The starting design is an antibody Fv that sits against a helical, largely positively charged face of its target, a DUF6471 domain-containing protein from Sphingomonadales.

Target sequence: MPVSYQMPSDRREWQHFVRAYLKAIMLLRGFTYQTLSEALSSKLGVEMHADQLRKLIHRGAFKAEFLLQCAVAMGIESLDMPRFESLTERGKR

Starting design: VH: EVQLVESGGGLVQPGGSLRLSCAASGFTFNFYVMHWVRQAPGKGLEWVASIDAFLIEIYYADSVKGRFTISADTSKNTAYLQMNSLRAEDTAVYYCARADYYESEGFDYWGQGTLVTVSS VL: DIQMTQSPSSLSASVGDRVTITCRASQSIGNDLAWYQQKPGKAPKLLIYSASTLQSGVPSRFSGSRSGTDFTLTISSLQPEDFATYYCQQDYSLPLTFGQGTKVEIK

Backbone model:
Amino acid sequence: MPVSYQMPSDRREWQHFVRAYLKAIMLLRGFTYQTLSEALSSKLGVEMHADQLRKLIHRGAFKAEFLLQCAVAMGIESLDMPRFESLTERGKR
Amino acid sequence: EVQLVESGGGLVQPGGSLRLSCAASGFTFNFYVMHWVRQAPGKGLEWVASIDAFLIEIYYADSVKGRFTISADTSKNTAYLQMNSLRAEDTAVYYCARADYYESEGFDYWGQGTLVTVSS
Amino acid sequence: DIQMTQSPSSLSASVGDRVTITCRASQSIGNDLAWYQQKPGKAPKLLIYSASTLQSGVPSRFSGSRSGTDFTLTISSLQPEDFATYYCQQDYSLPLTFGQGTKVEIK
Repeated sequence: MPVSYQMPSDRREWQHFVRAYLKAIMLLRGFTYQTLSEALSSKLGVEMHADQLRKLIHRGAFKAEFLLQCAVAMGIESLDMPRFESLTERGKR
Repeated sequence: EVQLVESGGGLVQPGGSLRLSCAASGFTFNFYVMHWVRQAPGKGLEWVASIDAFLIEIYYADSVKGRFTISADTSKNTAYLQMNSLRAEDTAVYYCARADYYESEGFDYWGQGTLVTVSS
Repeated sequence: DIQMTQSPSSLSASVGDRVTITCRASQSIGNDLAWYQQKPGKAPKLLIYSASTLQSGVPSRFSGSRSGTDFTLTISSLQPEDFATYYCQQDYSLPLTFGQGTKVEIK
């Protein structure tokens, strides 16, 4: 039997995917909302308080330029495509 | 269709422990933040703790930090609040509620609450 | 921590009255404010989120507005089922905080 993958099916599910994606990158690079806020300020002059940053990321509706600003602030030069099924099952661990 | 049902409240002595449960149904549990909010008799609402089980993010009010532990079992669609070192000021009705982050969302569904009484 | 100050603490009104409740934040919170209604022995019910957006299923006599850090809940024509306690809540910053409540009583 083929493995069934849970693809995002609407705007809300896509937003959950995107917020989980950026959060996963933060965890892998050892960033918190506070340290990402500091890096955005010091490296890029982007001023955003850690609570505002958390809310923006959690909504998953941020623009692509914001994603790239976060990647640059975290010292990232490439972004991998994540697997959808791992994002939808993450909370089960 | 959305339901949240709290359980586990009761009478306990100071220094004791209780574990509250919030059984959820009618929605995709992993896509919401679960909160505990308490209300002392005749008083207002106080936020206690939050868990995003999908992102594995947990937050506590300073008044309960170190004494209470929020957790979730996503296979059972259930959130928990382990309450240790209980004090008289923890006496309250404890509500669980859910929130969606999409629209500055408020707590759109609440359980009916479970009473915790801490009394010597 | 962000303090939310409601006024008045209580009020008496008659069916059909226009009722206004205010909530002031101790700092800017944008539109990150919700209003709840609570009846005795019941859980709170969400009325308004994002300062002015009416929750699904809530009567249109309820409305919310913002001016700076001052937020207002208005009931345009009070109904018998509207006698309750009302709370505002900010979700701009942790810890999440509520106003102390406004009790609306029958005159």

Binder residues carry a VH or VL label, and all others belong to the target. Numbering runs sequentially along each chain, without an antibody scheme. Structures and binding effects here may be plausible, but all are computed rather than measured.

Acidic side chains meet the target's charges in salt bridges: VH D52 with R19, VH E57 with K23, VH D100 with R12, and both VL D32 and VL D91 with K55. Around them, VH F54 rests on A20 and L87, VH Y102 lies across R12, Q15, H16 and R59, and CDR-L3 covers D51, Q52 and R54. Each variant is built on the best design so far, the template, and compared with it.

VH D52P comes out far behind in the prediction. The aspartate pairs with R19, whereas proline has no charge and constrains the backbone. Either change could hurt, but the variant has no reliable pose to tell them apart.

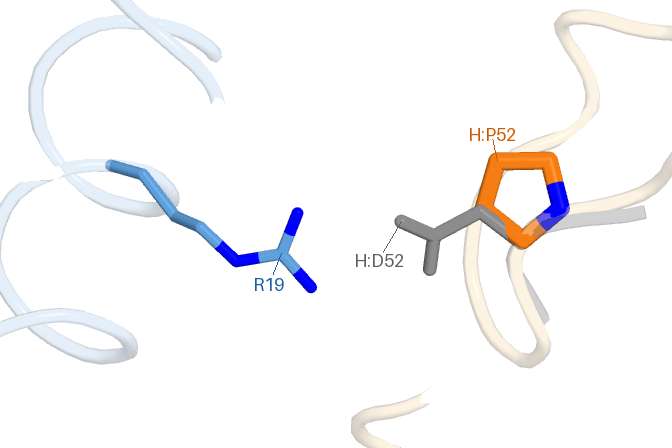
VH D52P is overlaid on the template's pose near target R19, with the old side chain gray, the new one orange and the target blue. The close-ups each come from a single predicted structure, whose polar contacts are dashed; some don't hold up in repeat predictions, and the text doesn't count them.

For VH F54M/Y59L/Y101F, the predicted effect is strongly negative. In the template, VH F54 contacts A20 and L87, VH Y59 grazes Y33 and R54, and VH Y101 leans on H58. The swaps remove two rings and both hydroxyls, and without a trustworthy placement none can be singled out.

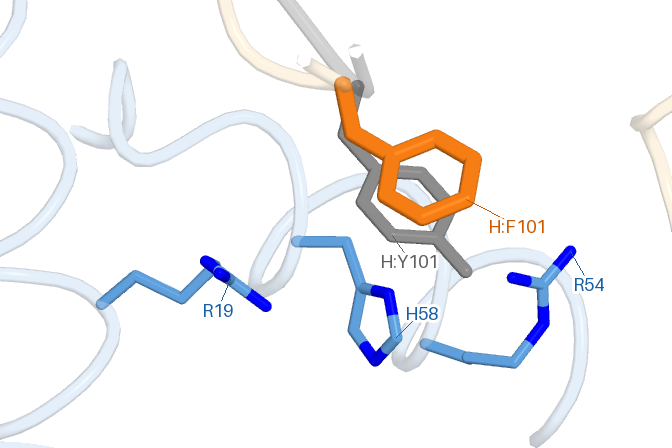
VH Y101F is shown with target R19, R54 and H58.

The single swap VH F31D falls behind in the prediction. The phenylalanine lies against E13 and H16, while the aspartate's contacts are uncertain. Giving up a broad ring and putting a negative charge near E13 are both plausible costs, even on a mostly basic surface.

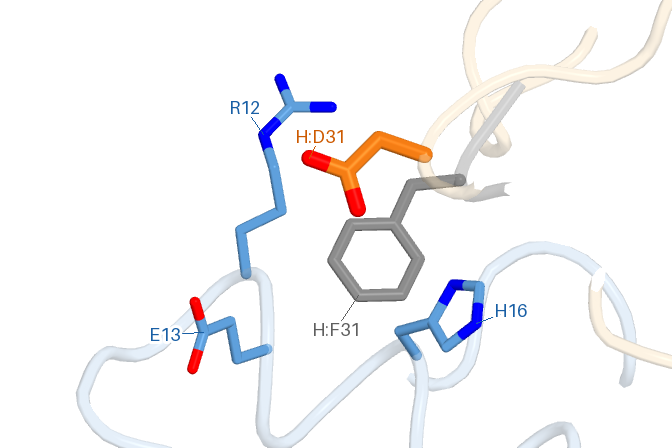
VH F31D appears beside target R12, E13 and H16.

Combining VH F31H/F54L with VL L94R has a large negative predicted effect. This alters the rings that meet E13, H16, A20 and L87, and replaces a leucine touching R54 with a like-charged arginine. Repulsion is possible, but the pose is unresolved and any of the swaps could be responsible.

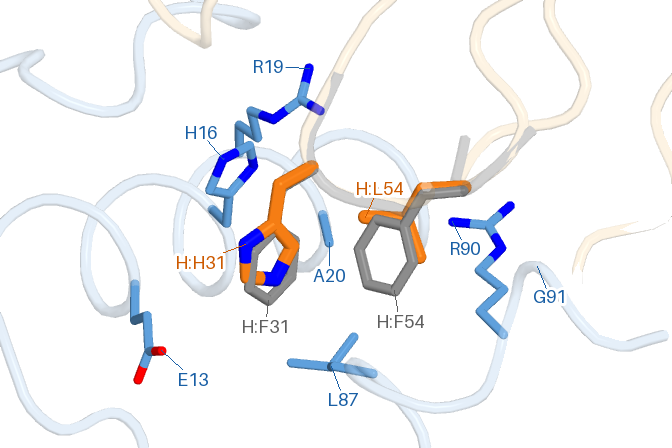
VH F31H/F54L is overlaid on the template's pose among target E13, H16, A20 and L87.

VH D100N with VL D32Q/S93L lands far behind in the prediction. The aspartates that pair with R12 and K55 become neutral amides, and the serine that hydrogen-bonds to D51 becomes hydrophobic. No dependable structure emerges, though the chemistry suggests a loss of polar pairing across both chains.

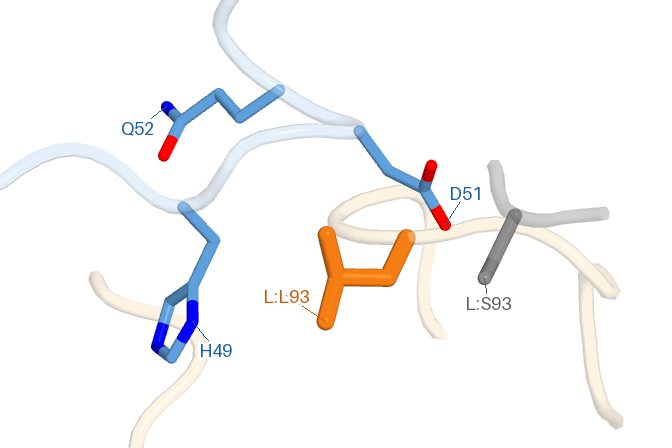
VL S93L is drawn with target H49, D51 and Q52.

VH F54P comes out ahead in the prediction and becomes the template. The ring's packing against A20 and L87 disappears, and proline only brushes H16 and R19. Elsewhere, VH E57 gains packing against H58 and VH E105 forms a salt bridge with K55. The benefit may therefore come from how the rest of the interface settles.

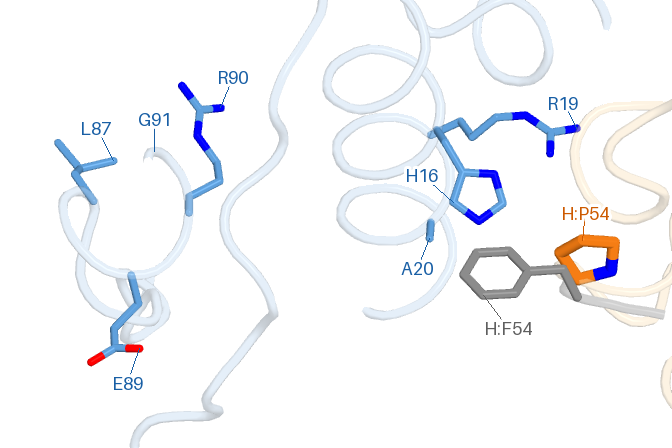
VH F54P is shown among target H16, R19, A20 and L87.

With VH Y102F, the prediction is about level, so the template stays. In this background the tyrosine contacts R12 and Q15. Phenylalanine contacts R11 and Q15 and makes a backbone hydrogen bond to R59, while VL S93 loses its bond to D51. The trades seem to cancel, suggesting that this hydroxyl is dispensable.

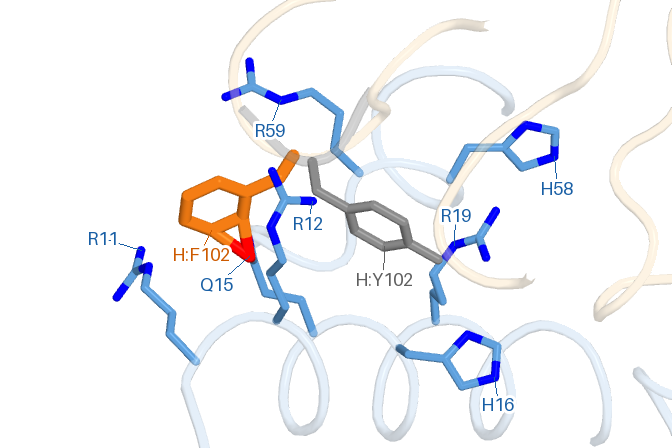
VH Y102F appears with target R11, R12, Q15 and R59.

The predicted effect of VH Y59F is strongly negative. The tyrosine now rests against R54, and without its hydroxyl the complex cannot be placed with confidence. A polar tip may suit this charged neighbourhood, although the template shows no hydrogen bond that would explain so large a drop.

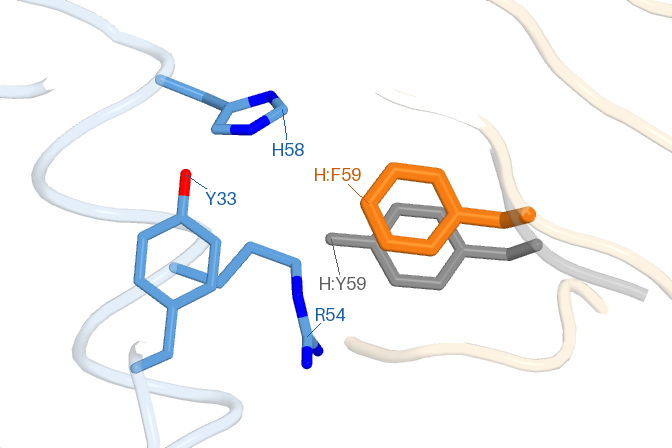
VH Y59F is drawn near target Y33, R54 and H58.

Pairing VH Y32M with VL Y92D puts the variant far behind in the prediction. VH Y32 only skims R12 in the template, but VL Y92 meets Q52 through both packing and a backbone hydrogen bond. An aspartate there offers less surface and might repel nearby D51. The new contacts are unknown, and neither swap is isolated.

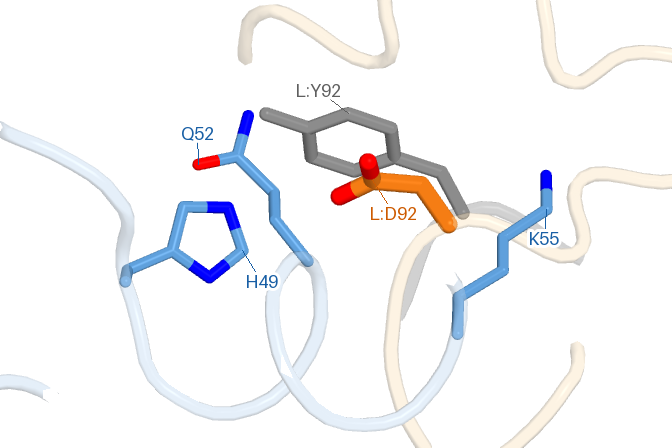
VL Y92D is shown with target H49, Q52 and K55.

VH Y59Q/E103I plus VL S93A also has a large negative predicted effect. It replaces the tyrosine against R54, a glutamate with no steady partner, and the serine bonded to D51. No reliable pose results. Sensitivity at VH position 59 would fit, but the other swaps may contribute.

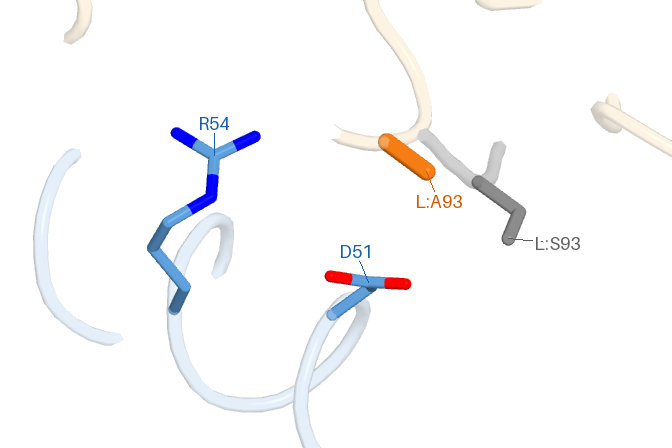
VL S93A appears beside target D51 and R54.

VH P54F/Y101S/Y102L moves ahead in the prediction, and all three swaps enter the template. The restored VH F54 again covers A20 and L87. Where VH Y101 only grazes H58 and R59, serine makes a backbone hydrogen bond to R19, and VH L102 adds H16 and R19 to the tyrosine's contacts with R12 and Q15.

Further along CDR-H3, VH E103 gains a salt bridge with R59 and VH S104 a hydrogen bond to K55, while CDR-H2 gives up packing against H58 and R54. Smaller side chains may let CDR-H3 fit the helices more closely, but the credit belongs to the combination.

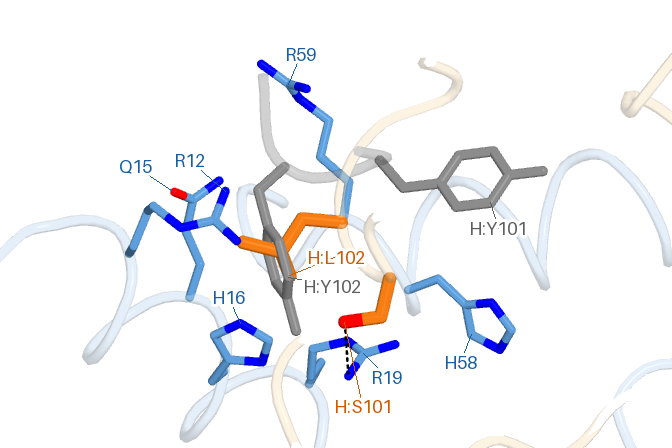
VH Y101S/Y102L is shown among target R12, Q15, H16, R19, H58 and R59.

For VH E105D with VL L94I, the predicted effect is positive, and both swaps carry forward. Neither acid at VH position 105 holds a steady target contact in this background. The leucine packs against R54, whereas isoleucine just brushes D51 and R54. These contacts do not explain the gain.

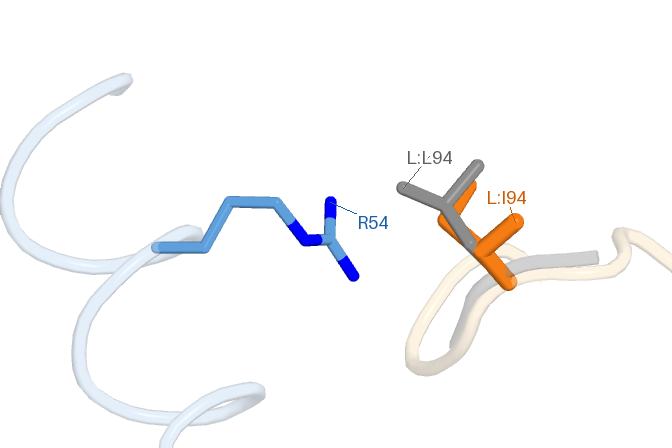
VL L94I is drawn next to target R54.

VH N30K/L102P comes out behind in the prediction. VH N30 lightly touches L87, T88 and G91, and lysine keeps only a glancing contact with T88. Proline loses the leucine's contact with R12. Although VH Y32 picks up R12 and VH F31 reaches F84, both VH F31 and VH F54 leave L87, and VH S101 loses its bond to R19. Proline may distort the loop, though its effect cannot be separated from the lysine's.

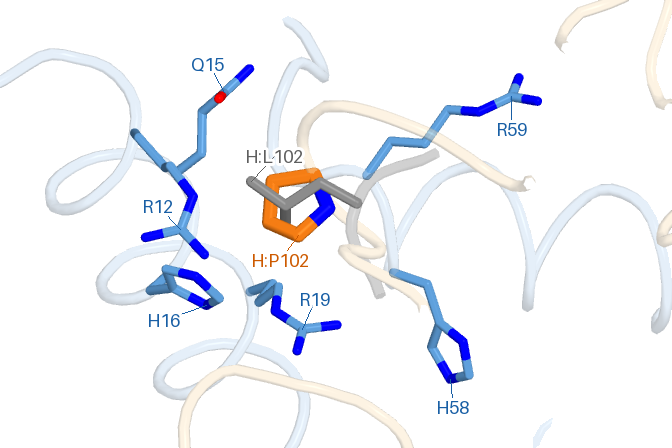
VH L102P appears with target R12, Q15, H16 and R19.

VH F31Y leaves the prediction essentially unchanged and is not kept. The ring holds on to H16 but lets go of L87, while VH F54 gains T88. Either aromatic side chain seems able to supply a surface for H16.

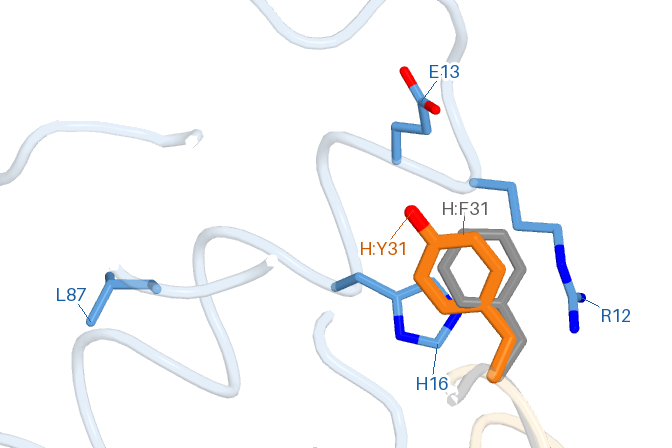
VH F31Y is shown near target R12, E13, H16 and L87.

Together, VH L102F and VL I94L have a negative predicted effect. Phenylalanine keeps the partners of VH L102 and adds R59, and VL L94 returns to R54. Other contacts form too, including a backbone hydrogen bond from VH N30 to R19. However, VH S101 loses its own bond to R19, VH F31 leaves L87 and VL Y92 leaves D51. Broader contact at the swapped positions need not improve the whole interface.

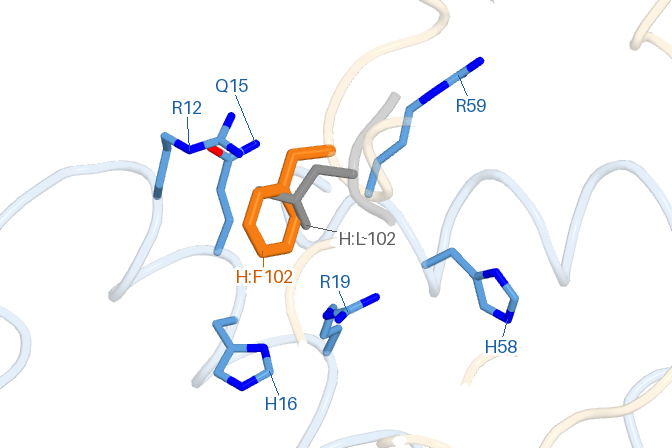
VH L102F is drawn among target R12, Q15, H16, R19 and R59.

VH F31Y/L102F ends up behind in the prediction. The tyrosine again keeps H16 and loses L87, and the phenylalanine touches the same residues as the leucine. CDR-H2 gains packing against T88 and H58, but the salt bridge from VH D52 to R19 breaks. Since VH F31Y alone is neutral, the bulkier ring at VH position 102 is the likelier cause, perhaps by disturbing R19.

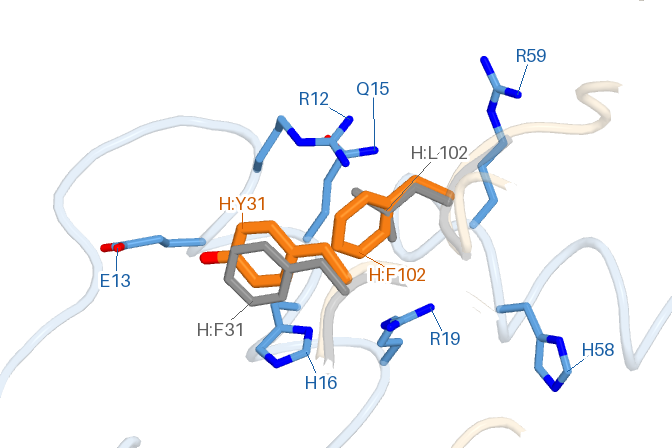
VH F31Y/L102F appears with target R12, E13, Q15, H16 and R19.

The best design overall carries VH Y101S/Y102L/E105D and VL L94I, with the original VH F54 back in place. It comes out far ahead of the start in the prediction, and its interface is modelled with moderate confidence.

Final design: VH: EVQLVESGGGLVQPGGSLRLSCAASGFTFNFYVMHWVRQAPGKGLEWVASIDAFLIEIYYADSVKGRFTISADTSKNTAYLQMNSLRAEDTAVYYCARADSLESDGFDYWGQGTLVTVSS VL: DIQMTQSPSSLSASVGDRVTITCRASQSIGNDLAWYQQKPGKAPKLLIYSASTLQSGVPSRFSGSRSGTDFTLTISSLQPEDFATYYCQQDYSIPLTFGQGTKVEIK

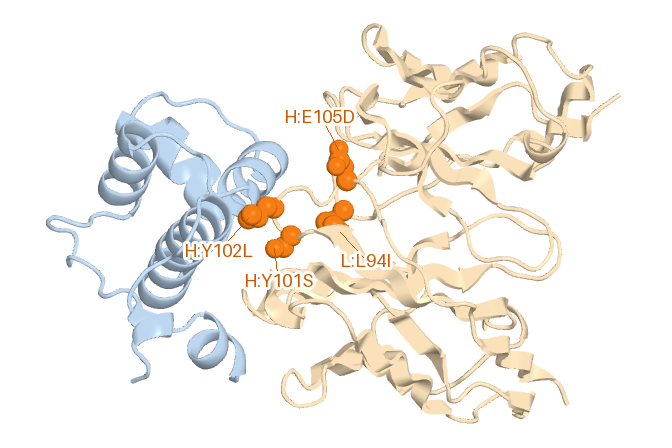
The final complex shows the target in pale blue and the binder in pale orange, with side chains that differ from the start as orange spheres.

Against this target, the predictions favor acids that meet specific basic residues: VH D52 at R19, VH E57 at K23, VH D100 at R12 and VL D91 at K55. Packing comes from an aromatic ring at VH position 31 against H16, and from hydrophobic VH F54 and VH L55 around A20, although proline also serves at VH position 54 in one background. In CDR-H3, the favored combination has a small serine at 101 and leucine at 102, both engaging R19. VL Y92 and VL S93 supply a ring and a hydroxyl for the patch around D51 and Q52.

The predictions argue against proline at VH position 52, aspartate at VH position 31 and replacing VH Y59. With less certainty, because the swaps come in groups, they also disfavor neutralizing the paired acids or exchanging VH L102 for proline or phenylalanine. Extra packing appears to be a poor trade when it costs a polar contact with R19.